The target was the bacterial protein-glutamate methylesterase/protein-glutamine glutaminase: MENTTHEKQIKIVVVDDSAFMRKALTMMLESDLTIKVVGTARDGEEGLEKIRNLKPDLVTMDIEMPRMDGLTALREIMNSNPLPVMMVSSLTTDGARATLDALDMGAVDFIPKQSSYVSLDVVKIKEDLIAKIKSIVRRKSILMSRFRISQTLKKKNQQSGKGSLSPSTSLPTGPVKAIQKRNHFVSIVAIGSSTGGPPALAQVIPRLPRNLSAGVVIAQHMPAMFTKSLAERLDSLSTLHVKEAADGDPVEAGTVLIAPGGMQMTVKKMGARAKVVISTEPSDALYKPCVDVLMNSVADSYRGASMGVVLTGMGNNGVIGLGKMKSKGSIIIAENEKSCIVYGMPRAAVEAGICDHIVPIDHVAQEIVSYF

The starting design was a 65-residue helical minibinder: SEEVKELRRETMRTNSDDKLLELIEEYKDAPEDKKIALLLQMNEYAARGMADSEDALNRLFEIVS

The predicted pose of the binder on its target:
């Protein structure tokens, strides 16, 4: 009888210049018998060699390493023989920028450093990490094929944009326009996302038109220090003004508010005006920001004059709030399985039977705009 | 000289190095999930104490291996 555990084991290479981190990641990952850390490396050059020789299913990659850093190594991987890479990132402004660059280059997610842990927190972090890895590796072929197609289209657009003076081309490089206008009044768009969210948001937010007549609010599962960098990046790509929300910021047309990592964001409507409230409450929620907390507040403040959007992410956070929005007559859009990095949060919404539209990420902006 | 070596160890320690050594000692008898939590804390303190010599860090790493 052949050992089926050997045939089904997920092979991982851990690349990190810290012996503590290499050992911690190895212990977390191998706590699941279907995962094996087949090698470790102390820099990008050794990492690339181990990847070539050991042919892992997924790599964890530290960003800051001597000789060859993690971004350089990631670029080499994704330009030659792409595979799933999870970045390991410091909780600093520079670490956040590098992490977002890595996600744009095809990294599937990141693991933040520098957190206080108790044993119960470690169990949850470990379980979440293992679940993410299994979901990503199960879909490895689809994700890498999607990445290759995306890179081909990006090169084509750059080449086209350079020489495009043709009036006959409607190039899809800027904000989209609705094909058909729908008859449902929407005063706010609320978006929830997790694993794979930053690149997904970069395919949605920049494509929204300047004259969108609703404010946009976003809960992305992301730690403090990262959400400001995400907002700045989306702002530089968008005709809308994108910022990390501050307490009391108005919810209004032309503005996209991103909940700060580590905090909760709710919407409160005061007559014709609305604002966000930033706080630590509920402080015992699993996520900060919590998508359900945001969506519940939108359902209460806007009732059916709202739209809920759920993009790629692990787990089911947001489904309760989106269900409440739907029960009040709101429009619910979910990213489809094909385009997700992790089909968890959108799957939960789809299985709950609350979605009005289920579309790939490159159609989400157009679906939103069809209501304006 | 052993006395000179001990004095050098004491003067080379930083507040982060002292905390790191405390975590390593706690690690020895900890259950697995606590060991993981301690390793993550050790990594944090090692990164903050970045002025230290590679030799000192290598010796500390041997304790957890």
């Amino acid at each position: 009888m052949e050992n089926t555990t050997h045939e089904k084991q997920i092979k991982i290479v851990v690349v990190d210049d810290s012996a503590f981190m290499r050992k911690a990641l190895t212990m977390m990952l191998e706590s699941d018998l279907t995962i094996k850390v087949v090698g470790t490396a102390r820099d990008g050059e050794e990492g690339l060699e181990k990847i070539r020789n050991l042919k892992p299913d997924l790599v964890t990659m530290d960003i800051e390493m001597p000789r060859m850093d993690g971004l350089t190594a990631l670029r080499e991987i994704m330009n030659s023989n792409p595979l799933p890479v999870m970045m390991v990132s410091s909780l600093t402004t520079d670490g956040a920028r590098a992490t977002l660059d890595a996600l744009d280059m095809g990294a599937v997610d990141f693991i933040p450093k520098q957190s206080s842990y108790v044993s119960l927190d470690v169990v949850k972090i470990k379980e979440d990490l293992i679940a993410k890895i299994k979901s990503i590796v199960r879909r490895k072929s689809i994700l890498m094929s999607r990445f290759r197609i995306s890179q081909t289209l990006k090169k084509k657009n750059q080449q086209s944009g350079k020489g495009s003076l043709s009036p006959s081309t409607s190039l899809p490089t800027g904000p989209v326009k609705a094909i058909q206008k729908r008859n449902h009044f929407v005063s706010i768009v609320a978006i929830g996302s997790s694993t794979g969210g930053p690149p997904a948001l970069a395919q949605v937010i920049p494509r929204l038109p300047r004259n969108l007549s609703a404010g946009v609010v976003i809960a992305q599962h992301m730690p403090a220090m990262f959400t400001k960098s995400l907002a700045e990046r989306l702002d530089s790509l968008s005709t809308l003004h994108v910022k990390e929300a501050a307490d009391g910021d108005p919810v209004e047309a032309g503005t996209v508010l991103i909940a700060p990592g580590g905090m909760q964001m709710t919407v409160k409507k005061m007559g014709a005006r609305a604002k966000v409230v930033i706080s630590t409450e509920p402080s015992d929620a699993l996520y900060k920001p919590c998508v359900d907390v945001l969506m519940n507040s939108v359902a209460d403040s806007y009732r059916g004059a709202s739209m809920g959007v759920v993009l790629t992410g692990m787990g089911n956070n947001g489904v309760i709030g989106l269900g409440k929005m739907k029960s009040k007559g709101s429009i619910i859009i979910a990213e489809n399985e094909k385009s997700c990095i992790v089909y968890g949060m959108p799957r939960a919404a789809v299985e709950a039977g609350i979605c009005d539209h289920i579309v790939p990420i490159d159609h989400v902006a157009q679906e939103i705009v069809s209501y304006f | 000289s052993e006395e000179v070596k001990e004095l050098r160890r004491e003067t080379m320690r930083t507040n982060s190095d002292d905390k790191l050594l405390e975590l390593i000692e706690e690690y020895k008898d900890a259950p697995e999930d606590k060991k993981i939590a301690l390793l993550l804390q050790m990594n944090e303190y090692a990164a903050r104490g970045m002025a230290d010599s590679e030799d000192a860090l290598n010796r500390l790493f041997e304790i957890v291996s």

The site was a largely hydrophobic surface formed by two stretches of the target. One ran from Ser18 into a helix carrying Phe20, Met21, Lys23, Ala24, Met27 and Met28, and the other supplied Tyr117, Val122, Val123 and Lys126. The binder laid its third helix across both, with its fourth helix reaching target Ala19 and Phe20. All structures and outcomes described here were computed, not measured. Each step added mutations to the best design so far, called the reference.

The predicted outcome of L39A/M42I was a greatly destabilized complex. In the binder's third helix, Leu39 had rested against target Lys23 and Ala24, and Met42 against target Phe20. The variant could not be placed on the target with confidence, so its contacts were unknown. Alanine may have left a cavity, and isoleucine may have fitted less well than flexible methionine. The starting design remained the reference.

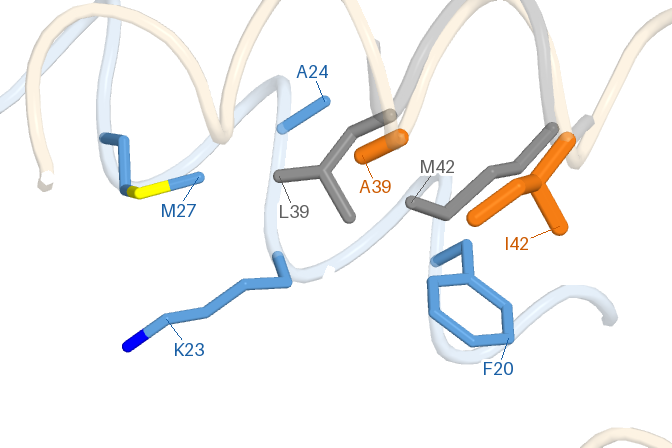
L39A/M42I, with old side chains in gray, new ones in orange, and target Phe20, Lys23, Ala24 and Met27 in blue. These views use one predicted model apiece and draw its polar contacts as dashes; only those that persist from model to model count as bonds in the text.

What the Q41L/F61L variant did to predicted binding was reduce it. The binder's Gln41 had grazed target Tyr117, and its Phe61, in the fourth helix, had leaned on target Ala19. Neither leucine held a steady contact. The binder shifted, bringing its Asp33 against target Val122 but taking its Val64 off target Phe20. Lost packing along the fourth helix was a plausible cause, and the pair was dropped.

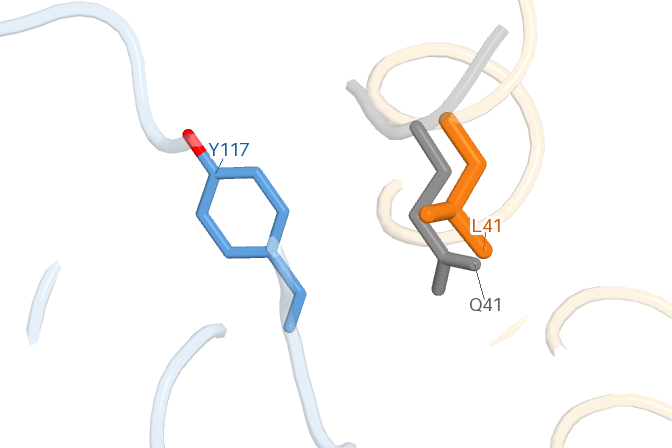
Q41L, shown with target Tyr117.

Adding A51V/S53T to the binder was expected to make binding tighter. Both positions lay in the loop between the third and fourth helices, and neither engaged the target consistently before or after, so the contacts did not explain the gain. Valine and threonine branch close to the backbone and may have stiffened the loop. This variant became the reference.

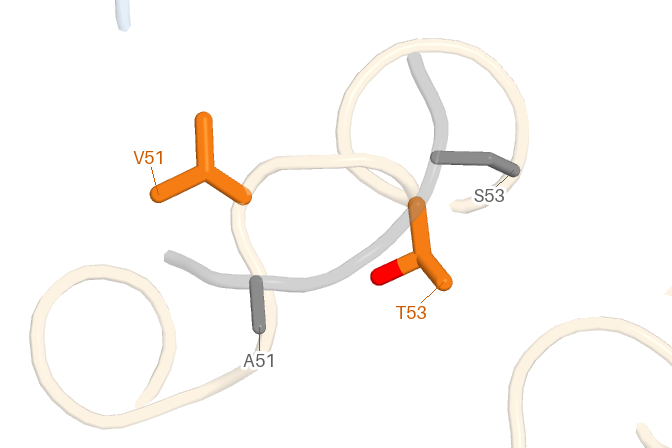
A51V/S53T, with the old binder laid onto the new pose and no target residue near enough to draw.

I36L/A37Y: a worse binder, by prediction. At position 36 of the third helix, leucine kept target Met28 and Val122 but traded Met27 for Ala24. Next door, tyrosine retained alanine's contact with target Tyr117 and also reached Val118. The ring may have crowded that loop, or the loss of target Met27 may have mattered. Neither mutation was kept.

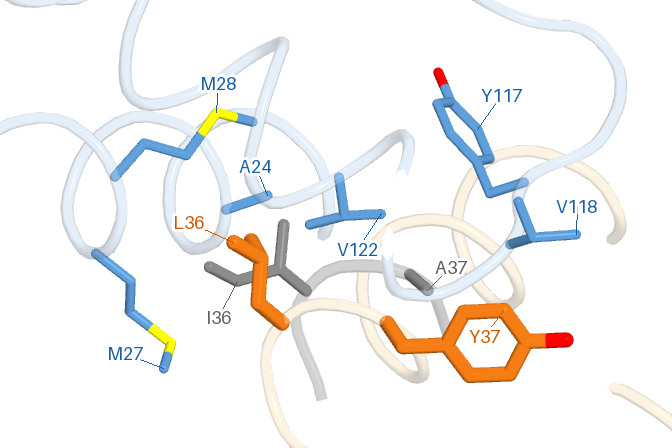
I36L/A37Y among target Ala24, Met27, Met28, Tyr117, Val118 and Val122.

The modelled outcome of L20Y/E54Y was a far less stable complex. In the binder's second helix, Tyr20 pressed on target Phe20, which leucine had only brushed, while binder Ala46 lost its contact with that ring. Tyr54, in the fourth helix, skimmed target Asp17 and Ser18, where glutamate had made no lasting contact. The added bulk may have disturbed the existing fit, and the reference stood.

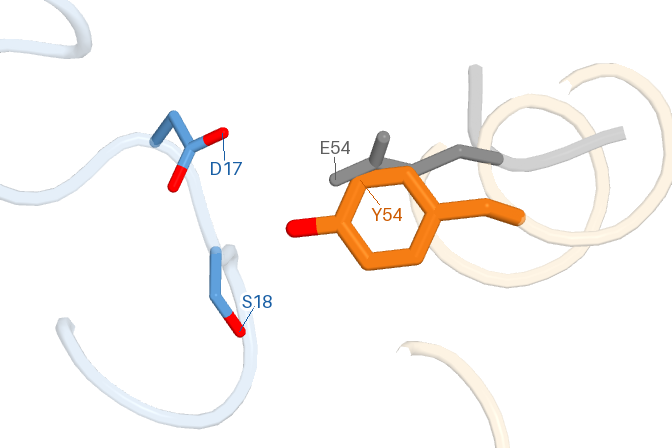
E54Y near target Asp17 and Ser18, with the old binder laid onto the new pose.

What L20I/K34E did to computed binding, relative to the reference, was improve it. Binder positions 20 and 34 remained on the fringes of target Phe20 and Ser119, respectively, and the contact changes came elsewhere. Binder Gln41 gained a hydrogen bond to the backbone of target Tyr117. Binder Thr53 met target Ser18 and hydrogen-bonded to the Ala19 backbone, although binder Phe61 lost a contact with target Phe20. The benefit therefore seemed indirect. Both mutations were carried forward.

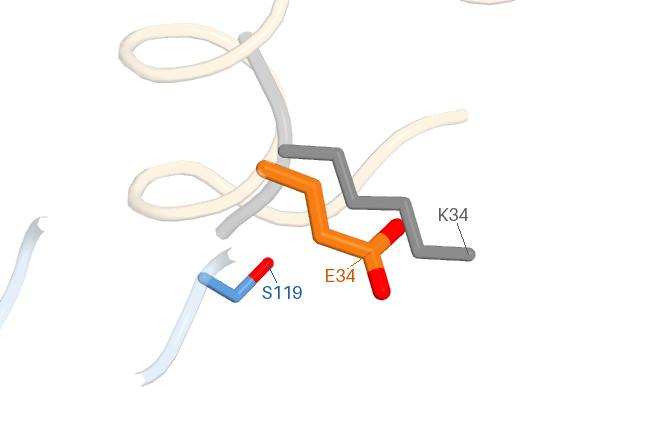
K34E beside target Ser119.

Adding A46G/E54D was predicted to weaken binding. Glycine removed the methyl group with which binder Ala46 had touched target Phe20. In this reference, binder Glu54 formed salt bridges with target Arg22 and Arg42, and the shorter aspartate kept both but no longer packed against the latter. The hydrogen bond from binder Gln41 also disappeared. Thinner packing and glycine's tendency to loosen helices could both have contributed, and the pair was set aside.

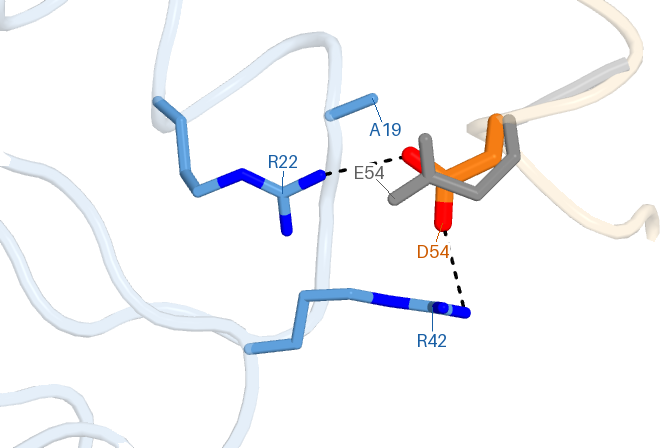
E54D with target Ala19, Arg22 and Arg42.

E44H/L57Y: a better binder in the prediction. Histidine lay against target Ser115, as glutamate had, while Tyr57 gave up leucine's contacts with target Ala19 and Phe20. Binder Thr53 also let go, but the far end of the fourth helix engaged. There, Leu60 met target Phe20, Val64 reached target Ala19, and the Ile63 backbone hydrogen-bonded to target Lys23. That exchange may have produced the gain, though neither mutation could be credited alone. This became the new reference.

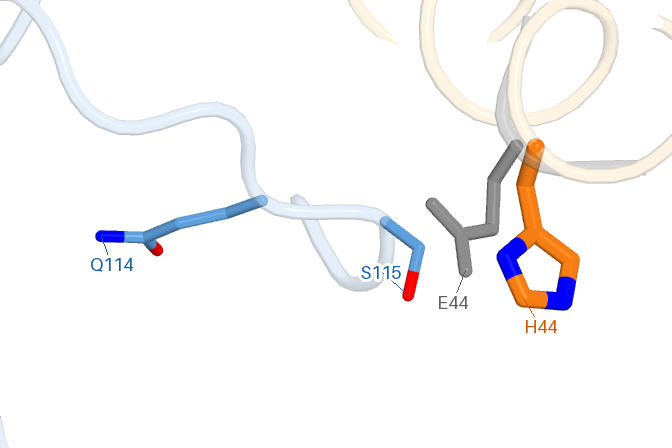
E44H next to target Gln114 and Ser115.

The computed outcome of N43S/F61I was a less stable complex. Binder Asn43 had hydrogen-bonded to target Ser18 while nestling against Phe20 and Met21. Serine preserved the bond but fell short of target Met21, and isoleucine at binder position 61 scarcely reached the target Phe20 ring that phenylalanine had contacted. Reduced packing was the likely cost, and neither change was retained.

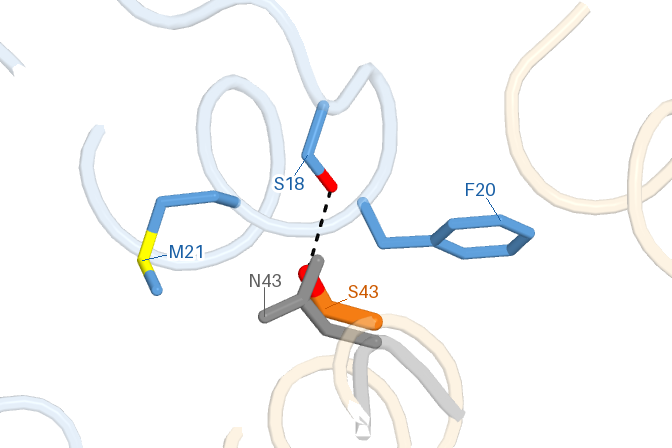
N43S with target Ser18, Phe20 and Met21.

What D33N/D55K did to predicted binding was reduce it sharply. Asparagine at binder position 33 stayed against target Val123, but the salt bridge to Lys126 became a hydrogen bond. Position 55 had no stable target contact in either form. Binder Leu39 picked up target Phe20, while the binder's Asn43, Ile63 and Val64 each lost a contact. Both mutations made the binder more positive, which probably suited a site bearing two lysines poorly. The reference was unchanged.

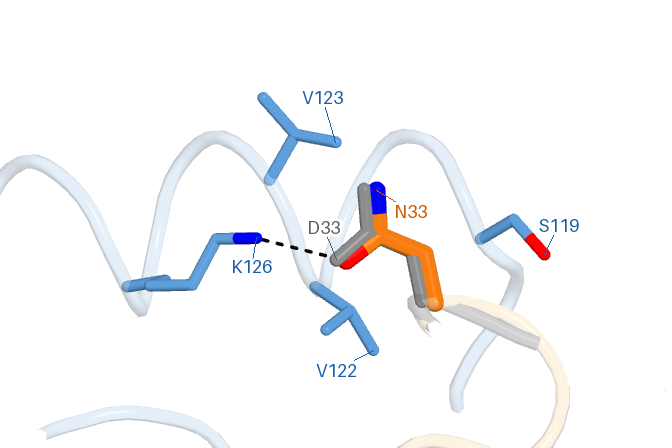
D33N with target Ser119, Val122, Val123 and Lys126.

Adding M42I/V64F was expected to make binding much weaker. Isoleucine at binder position 42 still met target Phe20. Near the binder's tip, Val64 had touched target Ala19, Phe20 and Lys23, and phenylalanine lost Phe20 from that set, perhaps because it was too large for the niche. M42I had now appeared in two heavily penalized, discarded variants, but never alone, so its share was uncertain.

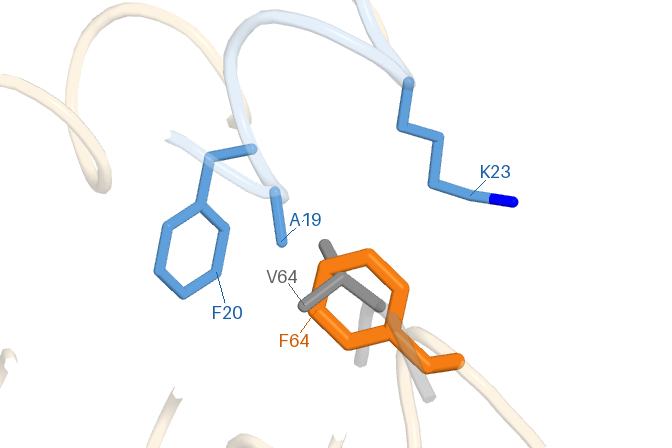
V64F beside target Ala19, Phe20 and Lys23.

D33N/N43S: a worse binder, as modelled. Binder Asn33 again offered target Lys126 a hydrogen bond in place of a salt bridge, this time also touching Val122, and binder Ser43 again missed target Met21. The penalty was smaller than for D33N/D55K, suggesting that D55K had contributed to that earlier loss. This pair was dropped too.

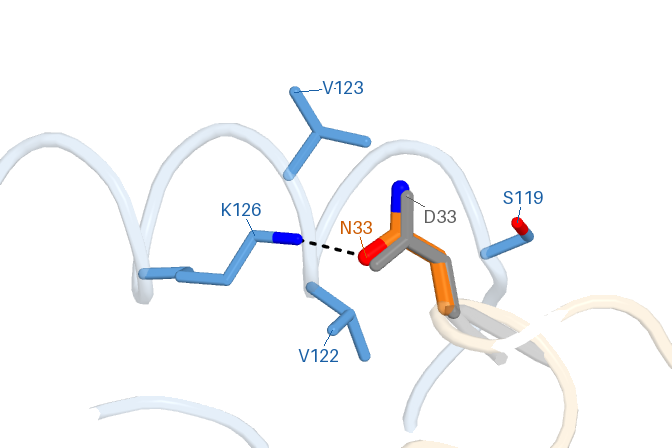
D33N alongside target Ser119, Val122, Val123 and Lys126.

The predicted outcome of K35R/M50G was to destabilize the complex. Arginine lay on target Met27 just as lysine had, and loop position 50 had no steady target contact either way. Yet the binder moved. Its Leu39 and Tyr57 reached target Phe20, while the contacts that its Leu60, Ile63 and Val64 had gained with E44H/L57Y vanished. A more flexible loop or the larger arginine could have prompted the shift, and the reference stayed.

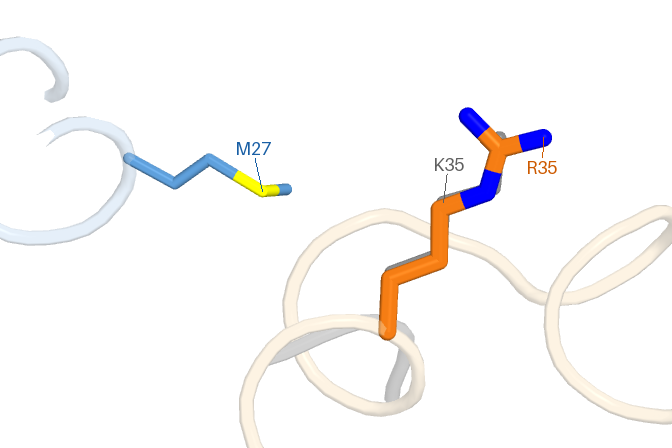
K35R against target Met27.

What K35R/N43S did to modelled binding was cut it severely. Binder Arg35 kept target Met27, and binder Ser43 kept target Ser18 and Phe20 while once more losing Met21. That modest change did not account for the size of the drop. Still, all three variants containing N43S had lost the same contact and been rejected, which pointed to asparagine as the better fit.

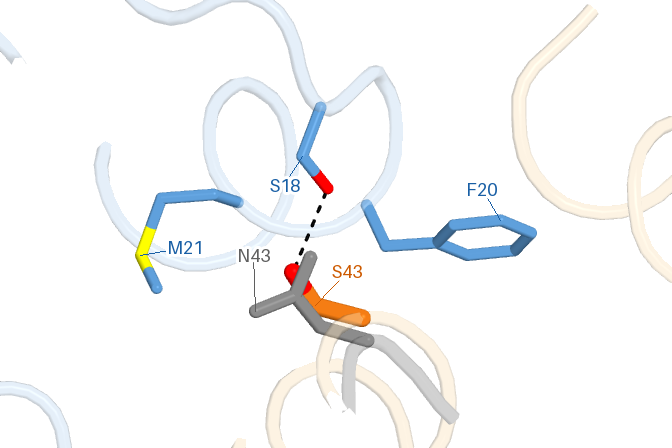
N43S near target Ser18, Phe20 and Met21.

Adding E34N/L60K was predicted to leave binding far weaker. Binder Asn34 formed a hydrogen bond to target Ser119, which glutamate had hardly reached, but binder Lys60 abandoned leucine's contact with target Phe20. The pose shifted, and although binder Leu39 gained that ring, Ile63 lost its backbone hydrogen bond and Val64 lost target Ala19 and Phe20. Putting a charge into a hydrophobic cluster probably outweighed the new bond. Neither mutation was kept.

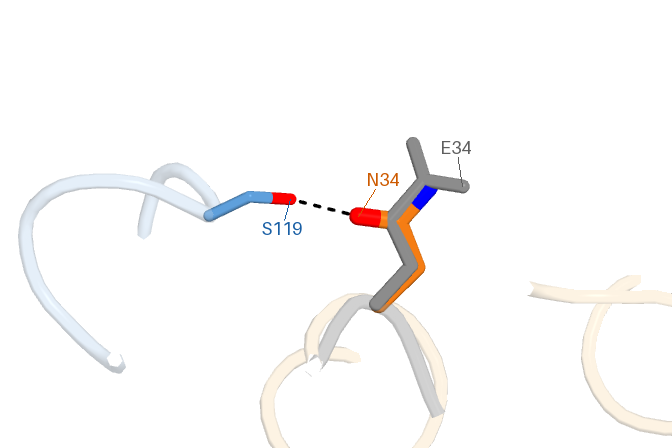
E34N with target Ser119.

Y27Q/A37S: a much worse binder, by computation. Tyr27, in the binder's second helix, had lightly touched target Lys23 and Met27, and glutamine held neither. Binder Ala37 had skirted target Tyr117, Val118 and Val122, whereas serine brushed only the last. The binder repositioned, bringing its Asp17 and Ile20 onto target Phe20 and its Leu21 onto target Lys23, at the expense of contacts made by its Asp33, Asn43 and Leu60. Even lightly touching residues may have helped set the pose, and the reference was retained.

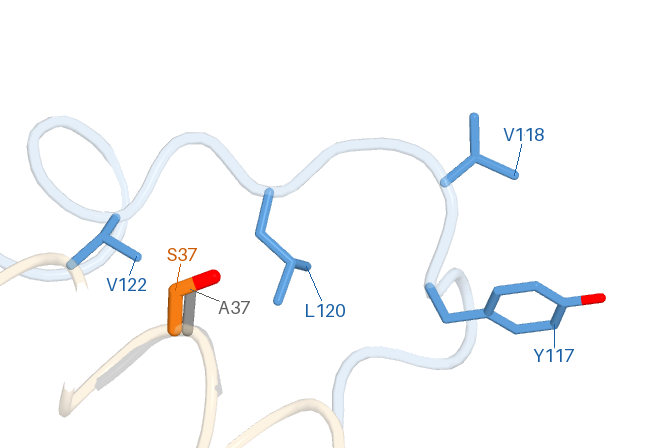
A37S with target Tyr117, Val118, Leu120 and Val122.

The best design combined A51V/S53T, L20I/K34E and E44H/L57Y, and was predicted to bind far better than the start, with a confidently modelled interface: SEEVKELRRETMRTNSDDKILELIEEYKDAPEDEKIALLLQMNHYAARGMVDTEDAYNRLFEIVS

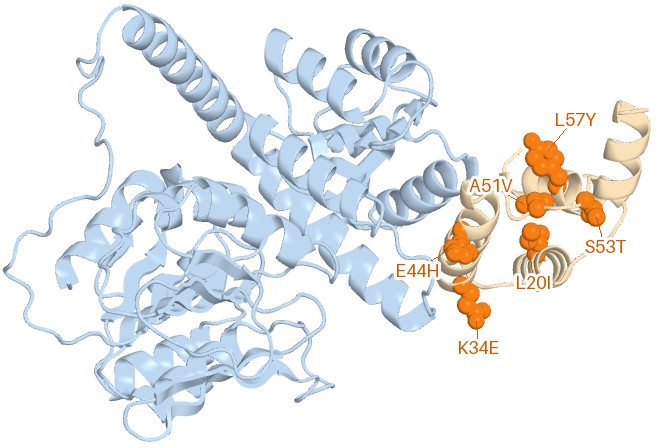
The whole final complex, with the target in pale blue, the binder in pale orange, and side chains that differ from the start as orange spheres.

For this target, the predictions favored a hydrophobic face on the binder's third helix. Its Ile36 covered target Met27, Met28 and Val122, its Leu39 covered target Lys23 and Ala24, and its Leu40 covered target Met21, Ala24 and Tyr117. At the flanks, binder Lys35 and His44 rested on target Met27 and Ser115. Target Phe20 was best surrounded by nonpolar side chains, here the binder's Met42, Ala46, Leu60, Phe61 and Val64. The favored polar anchors were an acidic residue at position 33 for target Lys126, asparagine at 43 for target Ser18, and the backbone at 63 for target Lys23.

Because mutations came in pairs, these individual preferences remained inferences. The predictions argued against shrinking the core side chains, placing large rings at binder positions 37 or 64, introducing glycine or extra positive charge, and making the contacts around target Phe20 polar. They favored keeping the core residues intact and adjusting the loop and the edges of the interface.